Mutational analysis of an antibody Fv against an Elizabethkingia Acb2/Tad1 protein

The target was an Acb2/Tad1 hairpin domain-containing protein from Elizabethkingia, or possibly one domain of it. Its largely helical site mixed charged side chains with exposed aliphatic and aromatic ones.

Target sequence: MEKTLGQIRVGTESDVTKADDISLIKQQTANLIDMLNDLRPDNYRPTRYEKQRLISLAQTRYEEACMFAVKALTTEN

Starting heavy chain (HC) and light chain (LC) variable domains: VH: QVQLVQSGAEVKKPGASVKVSCKASGYTFTDSRIHWVRQAPGQGLEWMGWIKIEYGLENFAQIFQGRVTLTRDTSISTAYMDLNRLKSDDTAVYYCARSDEEDEGYYPFAFDVWGAGTTVTVSS VL: DIQMTQSPSSLSASVGDRVTITCQASQDIYYLLNWYQQQPGKAPKLLIYDAGRLHTGVPSRFSGSGSGTDFTFTISSLQPEDIGTYYCQQHNAGYTFGGGTKLEIK

Structure prediction before any mutation:
């Protein structure tokens, strides 16, 4: 089936038989991004603009943190 | 006023690399992402990737993975796009555009300021 | 990747006409869609963000609507300076542009 938003943004593998630290970190980050997406208002309203903006920013920060976590795990001493 | 000023036109041969610059002024450069978008002659817009200026963190469209490098020099408020292993179908106008993430009044997911574009021609 | 299908690919209209352009996403993008105008020989310019919010300084004859997968951009009364190509852009996952709609004045 198709990937969720979180899985797309952090680049989870299409083959889900993974167990390494990078795969696990990406899966958990994807879940957080998806949870935030489920919190978006069903319809657009001016009074909801700030909430929508903060949700999008939170998702972006999780994506960035995941990218740094992957860099940390792939960096040689 | 907020501006993005790009480097001049480039003519390259297949297999070469190109580096396009994008100098920002009129705002806090480190508060933004710089996006790169290209447009082949007679074609639509194609998003290539972004760089988060504060951290130097970059992200790419899948088709450019491995060929594009995005960098910046915060001391001169300039972002750079390097595209290597050029092919004739890389002939395009390359735009830089910003999104601002730090100001409540700015929307970080829209490209509100664009450079004028840099024409890159790849020909044998 | 999320694909954006934009219709029509080109159209010709008279000054004063109502012009409608549509954009369809390959999957749910909520309200996360922007509209840009590119006049001949110029860089693109942001018109509308998040489906229906008008960017500062953009004339009120421009509007947008929609959510989910189907979006509409409207010019209520076409002006000569509105010539150009219009692009939608999703930002739910990456930043994918539609194929563009070339608008000409007849």
């Amino acid at each position: 089936m198709e990937k969720t938003l979180g899985q797309i943004r952090v680049g989870t593998e299409s083959d889900v038989t993974k167990a390494d630290d990078i795969s696990l970190i990406k899966q958990q980050t994807a879940n957080l991004i998806d949870m935030l997406n489920d919190l978006r208002p069903d319809n657009y309203r001016p009074t909801r603009y700030e909430k929508q903006r903060l949700i999008s920013l939170a998702q972006t920060r999780y994506e960035e943190a995941c990218m740094f976590a992957v860099k940390a795990l792939t960096t040689e001493n | 006023q907020v501006q993005l000023v790009q480097s001049g036109a480039e003519v390259k041969k297949p297999g070469a690399s190109v580096k396009v610059s994008c100098k920002a002024s009129g705002y806090t450069f480190t508060d933004s992402r710089i996006h790169w978008v290209r447009q082949a002659p007679g074609q639509g817009l194609e998003w290539m990737g972004w760089i988060k200026i504060e951290y130097g963190l970059e992200n790419f469209a899948q088709i450019f993975q491995g060929r594009v490098t995005l960098t910046r020099d915060t001391s001169i408020s300039t972002a750079y796009m390097d595209l290597n292993r050029l092919k004739s179908d890389d002939t395009a106008v390359y735009y830089c555009a910003r999104s601002d993430e730090e100001d409540e009044g700015y929307y970080p997911f829209a490209f509100d300021v664009w450079g004028a574009g840099t024409t890159v021609t790849v020909s044998s | 990747d999320i694909q954006m299908t934009q219709s029509p690919s080109s159209l010709s209209a008279s000054v004063g006409d109502r012009v409608t352009i549509t954009c369809q996403a390959s999957q749910d993008i909520y309200y996360l869609l922007n509209w840009y105008q590119q006049q001949p020989g110029k860089a693109p310019k942001l018109l509308i963000y998040d489906a229906g919010r008008l960017h500062t300084g953009v004339p009120s004859r421009f509007s947008g609507s929609g959510s989910g997968t189907d979006f509409t951009f409207t010019i209520s009364s076409l002006q000569p300076e509105d010539i150009g190509t219009y692009y939608c852009q999703q930002h739910n996952a990456g930043y994918t542009f539609g194929g563009g709609t070339k608008l000409e004045i007849k």

All structures and binding changes described here were predicted computationally, not observed in experiments. Numbering is sequential along each chain. Each variant was made from, and compared with, the best design so far, termed the parent sequence.

Initially, HC CDR1 and CDR2 faced target Glu63, Glu64, Met67 and Phe68, while HC CDR3 lay over target Ser56 and Leu57. The LC reached target Leu5, Asn37, Arg40, Tyr44 and Tyr49.

The mutation pair HC Y55I/Y106F was predicted to match the parent sequence. In CDR2, HC Ile55 rested against target Phe68 as the tyrosine had, while HC position 106 in CDR3 lost a marginal contact with target Arg53. Neither mutation was kept.

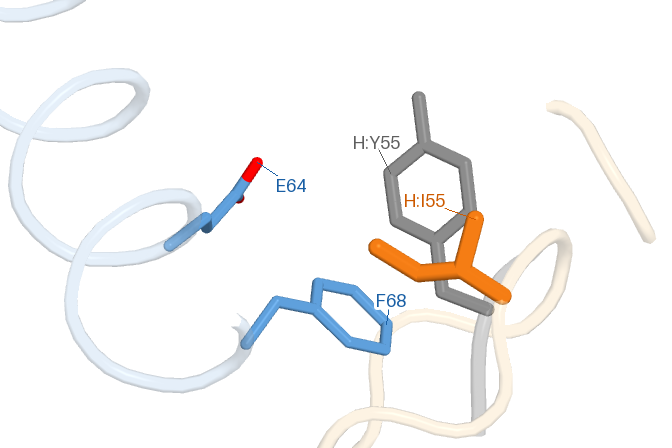
HC Y55I beside target Glu64 and Phe68, with the old side chain in gray, the new one in orange and target residues in blue. Here and below, any dashes link polar atoms that lie close in one sampled model; the text follows the consensus of the predictions, so the two can differ.

With HC Y55F, binding was expected to be comparable, and the parent sequence stood. Tyrosine, isoleucine and phenylalanine all met target Phe68, suggesting that this contact needed nonpolar surface but no hydroxyl.

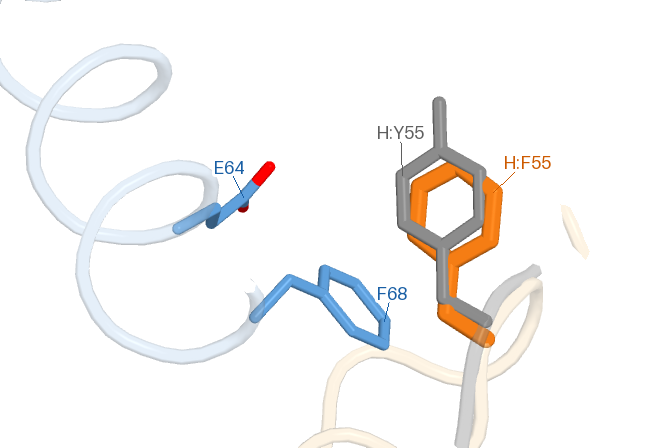
HC Y55F with target Glu64 and Phe68.

In the HC F109N variant, predicted recognition of the target was intact. The CDR3 phenylalanine had covered target Ser56 and Leu57, whereas asparagine only grazed target Thr60. New packing of HC Pro108 against target Arg53 and LC Tyr31 against target Arg40 may have compensated. The mutation was not retained.

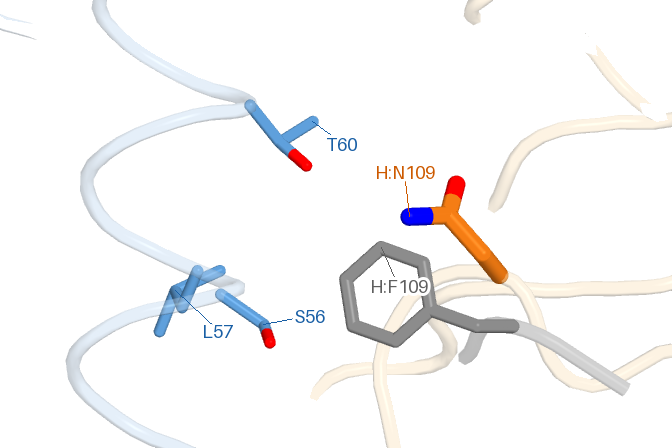
HC F109N with target Ser56, Leu57 and Thr60.

As a result of LC Y49F, computed affinity was neither gained nor lost. Neither residue at this framework position contacted the target consistently, and the tyrosine stayed.

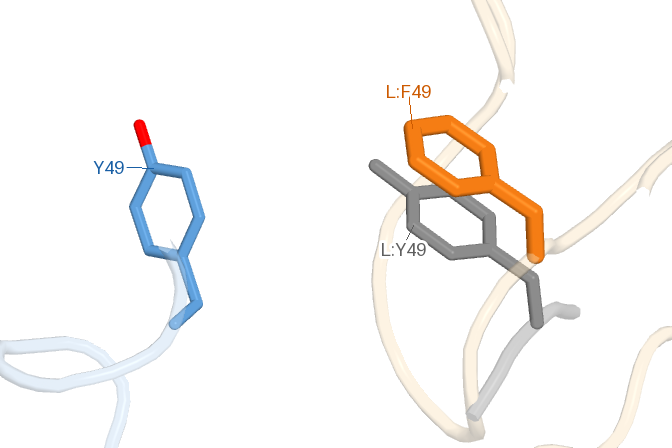
LC Y49F with the target's own Tyr49.

Given HC F109L/LC R53Y, the model expected essentially unaltered binding. LC Arg53 in CDR2 had leaned on target Tyr49; the tyrosine also reached target Tyr44, Arg45 and Pro46, and hydrogen-bonded to the target's Gln52 and Arg45 backbone. HC Leu109, however, replaced the ring's packing with glancing contacts at target Ser56 and Thr60. Gain and loss may have cancelled, and the pair was set aside.

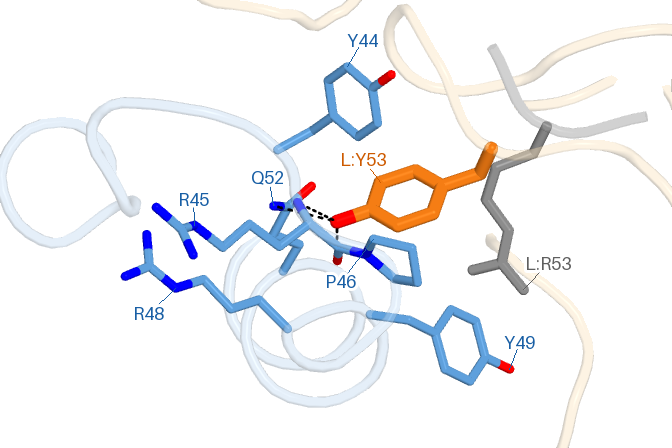
LC R53Y with target Tyr44, Arg45, Pro46, Arg48, Tyr49 and Gln52.

Relative to the parent sequence, HC R33Y raised predicted affinity. In CDR1, a salt bridge to target Glu64 gave way to a hydrogen bond and packing against the same residue. HC Glu101 also no longer sat near that glutamate, so both a closer fit and reduced repulsion may have helped. This variant became the parent sequence.

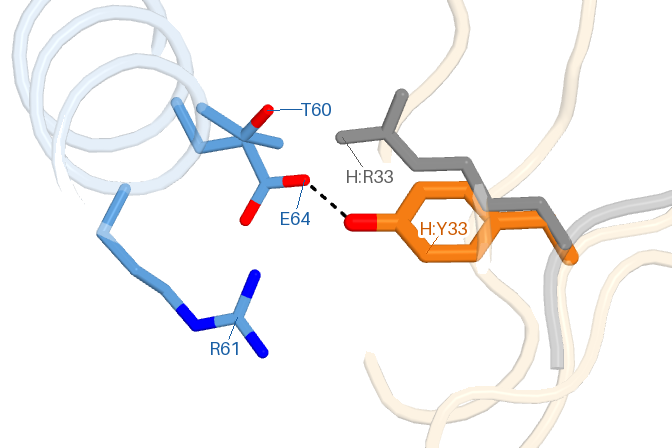
HC R33Y with target Thr60, Arg61 and Glu64.

LC N92L was predicted to outperform the new parent sequence. This CDR3 position kept its contact with target Leu5 and added a backbone hydrogen bond to target Arg9, although LC Leu32 loosened from target Arg40. Leucine plausibly suited its nonpolar neighbour better than an amide did. The mutation was carried forward.

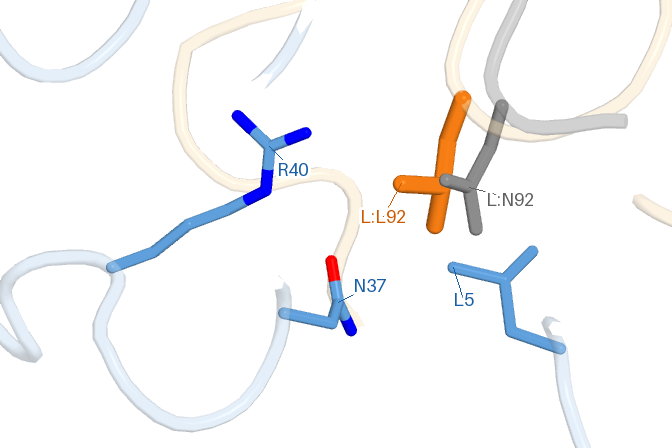
LC N92L with target Leu5, Asn37 and Arg40.

With HC K52H/Y55F/F109Y, binding was expected to be better. HC Tyr109 preserved the packing against target Ser56 and Leu57 while hydrogen-bonding to their backbones and to target Thr60. HC His52 gave up the lysine's salt bridge to target Glu64 but removed a positive charge near target Arg61, which gained a hydrogen bond with HC Tyr33. HC Phe55 remained against target Phe68. Because Y55F alone had been neutral earlier, the other mutations were likelier contributors, though their effects were not separated. All three were kept.

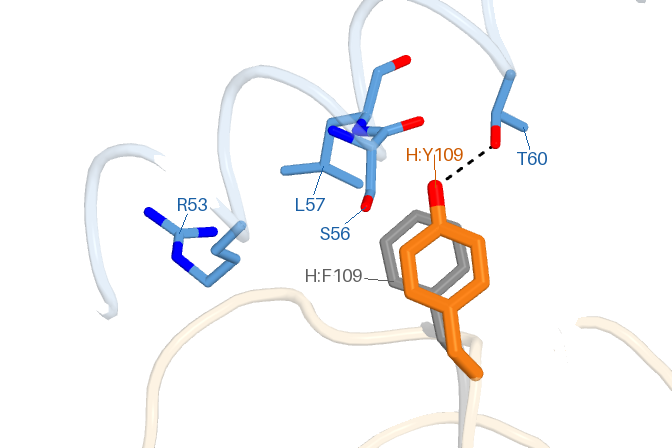
HC F109Y with target Arg53, Ser56, Leu57 and Thr60.

In the HC I53V/G105S variant, modelled recognition was about the same. HC position 53 had no stable target contact before or after, and HC Ser105 merely brushed target Arg53, which glycine had not engaged. Neither mutation was adopted.

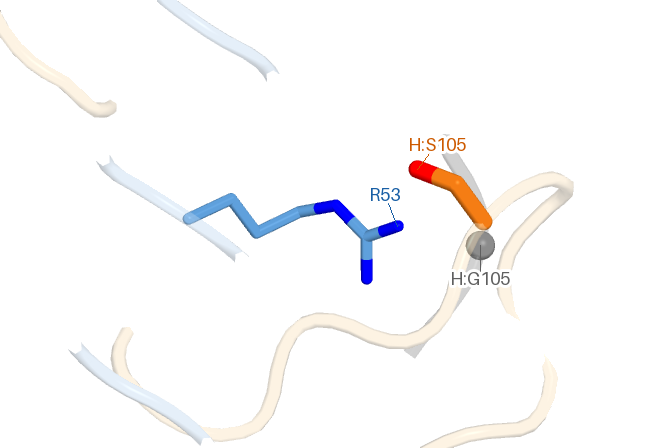
HC G105S, from the double variant, with target Arg53.

As a result of HC Y109K/LC Y30A, a great deal of predicted affinity was lost. HC Lys109 forfeited the tyrosine's packing and hydrogen bonds and brought a positive charge near target Arg9. In CDR1, LC Ala30 still met target Arg40 but lost the hydrogen bond and packing with target Asn37. Since asparagine and leucine had been tolerated at HC position 109, repulsion seemed a likelier cause than ring loss alone, but the LC mutation could also have been responsible. The variant was discarded.

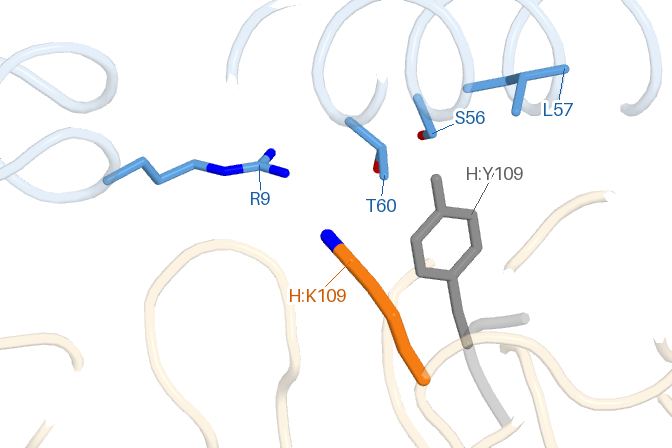
HC Y109K with target Arg9, Ser56, Leu57 and Thr60.

Given HC G105S alone, the model expected little change in binding. The serine again added only a faint contact with target Arg53, and glycine was retained.

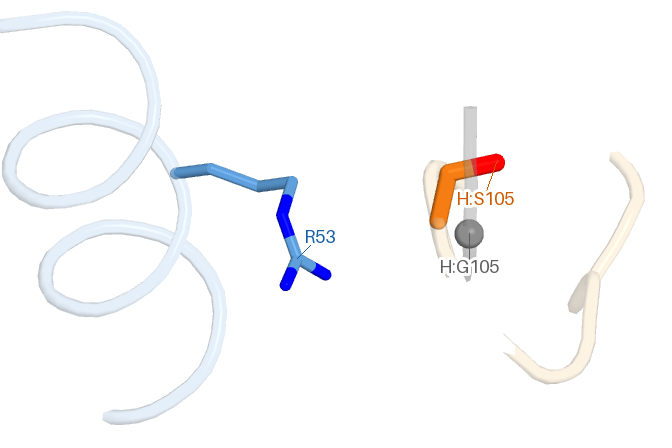
HC G105S, as a single mutation, with target Arg53.

With the parent sequence as the baseline, HC L57R/LC L32K sharply lowered predicted affinity. HC Leu57 had nestled among target Glu64, Met67, Phe68 and Lys71, while LC Leu32 had lightly touched target Arg40 and Ser56. The variant could not be placed reliably on the target, so its contacts were unknown. Arginine may have disrupted a largely nonpolar patch, or lysine may have been repelled by target Arg40. Both mutations were dropped.

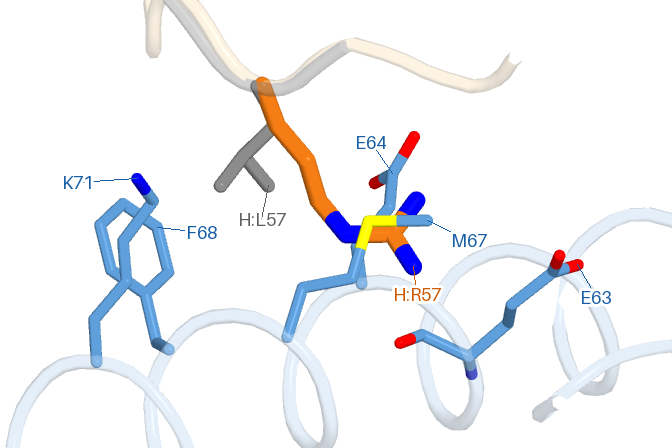
HC L57R, overlaid on the pose of the parent sequence, with target Glu63, Glu64, Met67, Phe68 and Lys71.

The pair HC P108E/LC L32Q was predicted to outperform the parent sequence. HC Glu108 maintained the proline's contact with target Leu57 and formed a salt bridge with target Arg61, despite lying near target Glu64. LC Gln32 turned light contacts with target Arg40 and Ser56 into hydrogen bonds. Nearby, HC Tyr106 engaged target Tyr49 and Glu50, and the HC Glu104 backbone bonded to target Arg53. Some contacts disappeared, including the bond between HC Tyr33 and target Arg61. Both mutations appeared to complement target arginines, but neither was tested alone, and they were carried forward together.

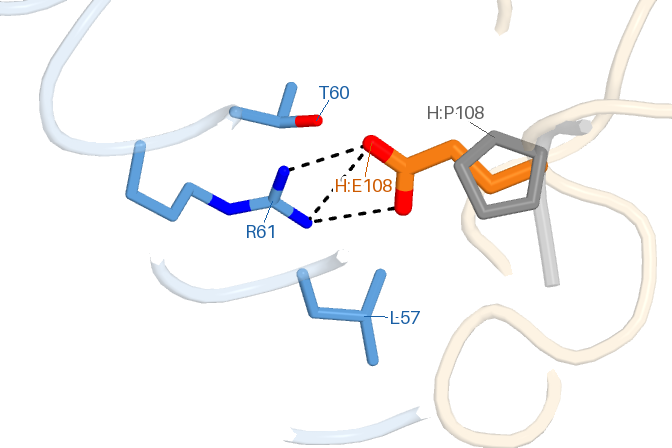
HC P108E with target Leu57, Thr60 and Arg61.

With HC E104D, binding was expected to be comparable. The shorter CDR3 residue kept the backbone hydrogen bond to target Arg53 but lost the salt bridge, suggesting that this ion pair contributed little. Glutamate was retained.

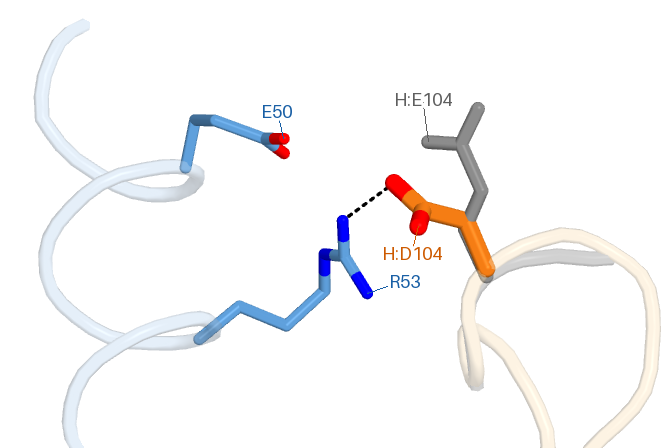
HC E104D with target Glu50 and Arg53.

In the LC D50G variant, predicted recognition was poorer. The CDR2 aspartate had packed against and hydrogen-bonded to target Tyr49, which glycine scarcely reached. HC Tyr106 also lost its contacts with target Tyr49 and Glu50, and LC Tyr31 its bond to target Ser56. The aspartate may thus have organized a network spanning both chains, for which new bonds to the target backbone did not compensate. The mutation was rejected.

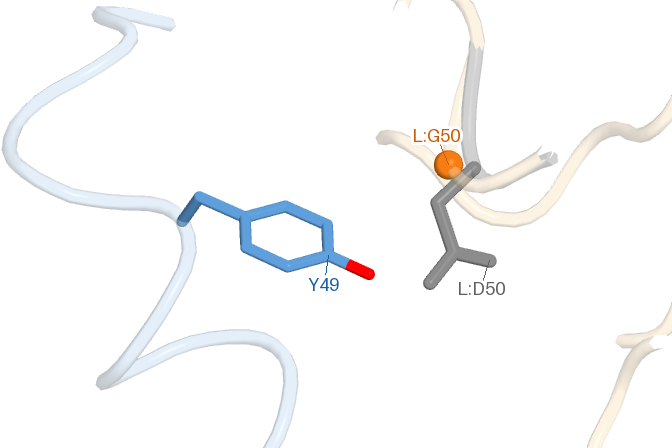
LC D50G with target Tyr49.

The best design combined HC R33Y/K52H/Y55F/P108E/F109Y with LC L32Q/N92L. It had a confidently modelled interface and was predicted to bind far better than the starting design.

Final sequences: VH: QVQLVQSGAEVKKPGASVKVSCKASGYTFTDSYIHWVRQAPGQGLEWMGWIHIEFGLENFAQIFQGRVTLTRDTSISTAYMDLNRLKSDDTAVYYCARSDEEDEGYYEYAFDVWGAGTTVTVSS VL: DIQMTQSPSSLSASVGDRVTITCQASQDIYYQLNWYQQQPGKAPKLLIYDAGRLHTGVPSRFSGSGSGTDFTFTISSLQPEDIGTYYCQQHLAGYTFGGGTKLEIK

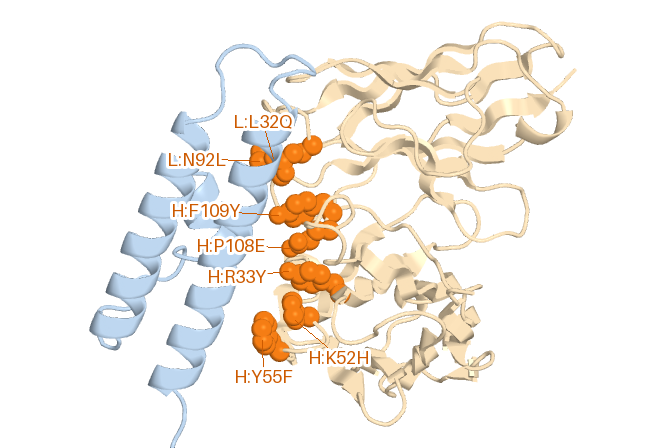
The final complex, with the target in pale blue, the binder in pale orange and side chains that differ from the start as orange spheres.

Overall, the predictions favored nonpolar side chains at HC positions 50, 55 and 57 over target Met67 and Phe68, with some freedom at position 55. Single mutations gave the clearest support to HC Tyr33 against target Glu64, LC Leu92 against target Leu5 and LC Asp50 against target Tyr49. Combined mutations supported HC Tyr109 on the helix at target Ser56 to Thr60, histidine over lysine at HC position 52, an acidic HC Glu108 beside target Arg61, and a neutral, polar LC Gln32 between target Arg40 and Ser56.

The predictions disfavored removing the side chain of LC Asp50. They also argued against positive charges at HC positions 57 and 109 or LC position 32, and against truncating LC Tyr30, although each of these was tested only as part of a pair.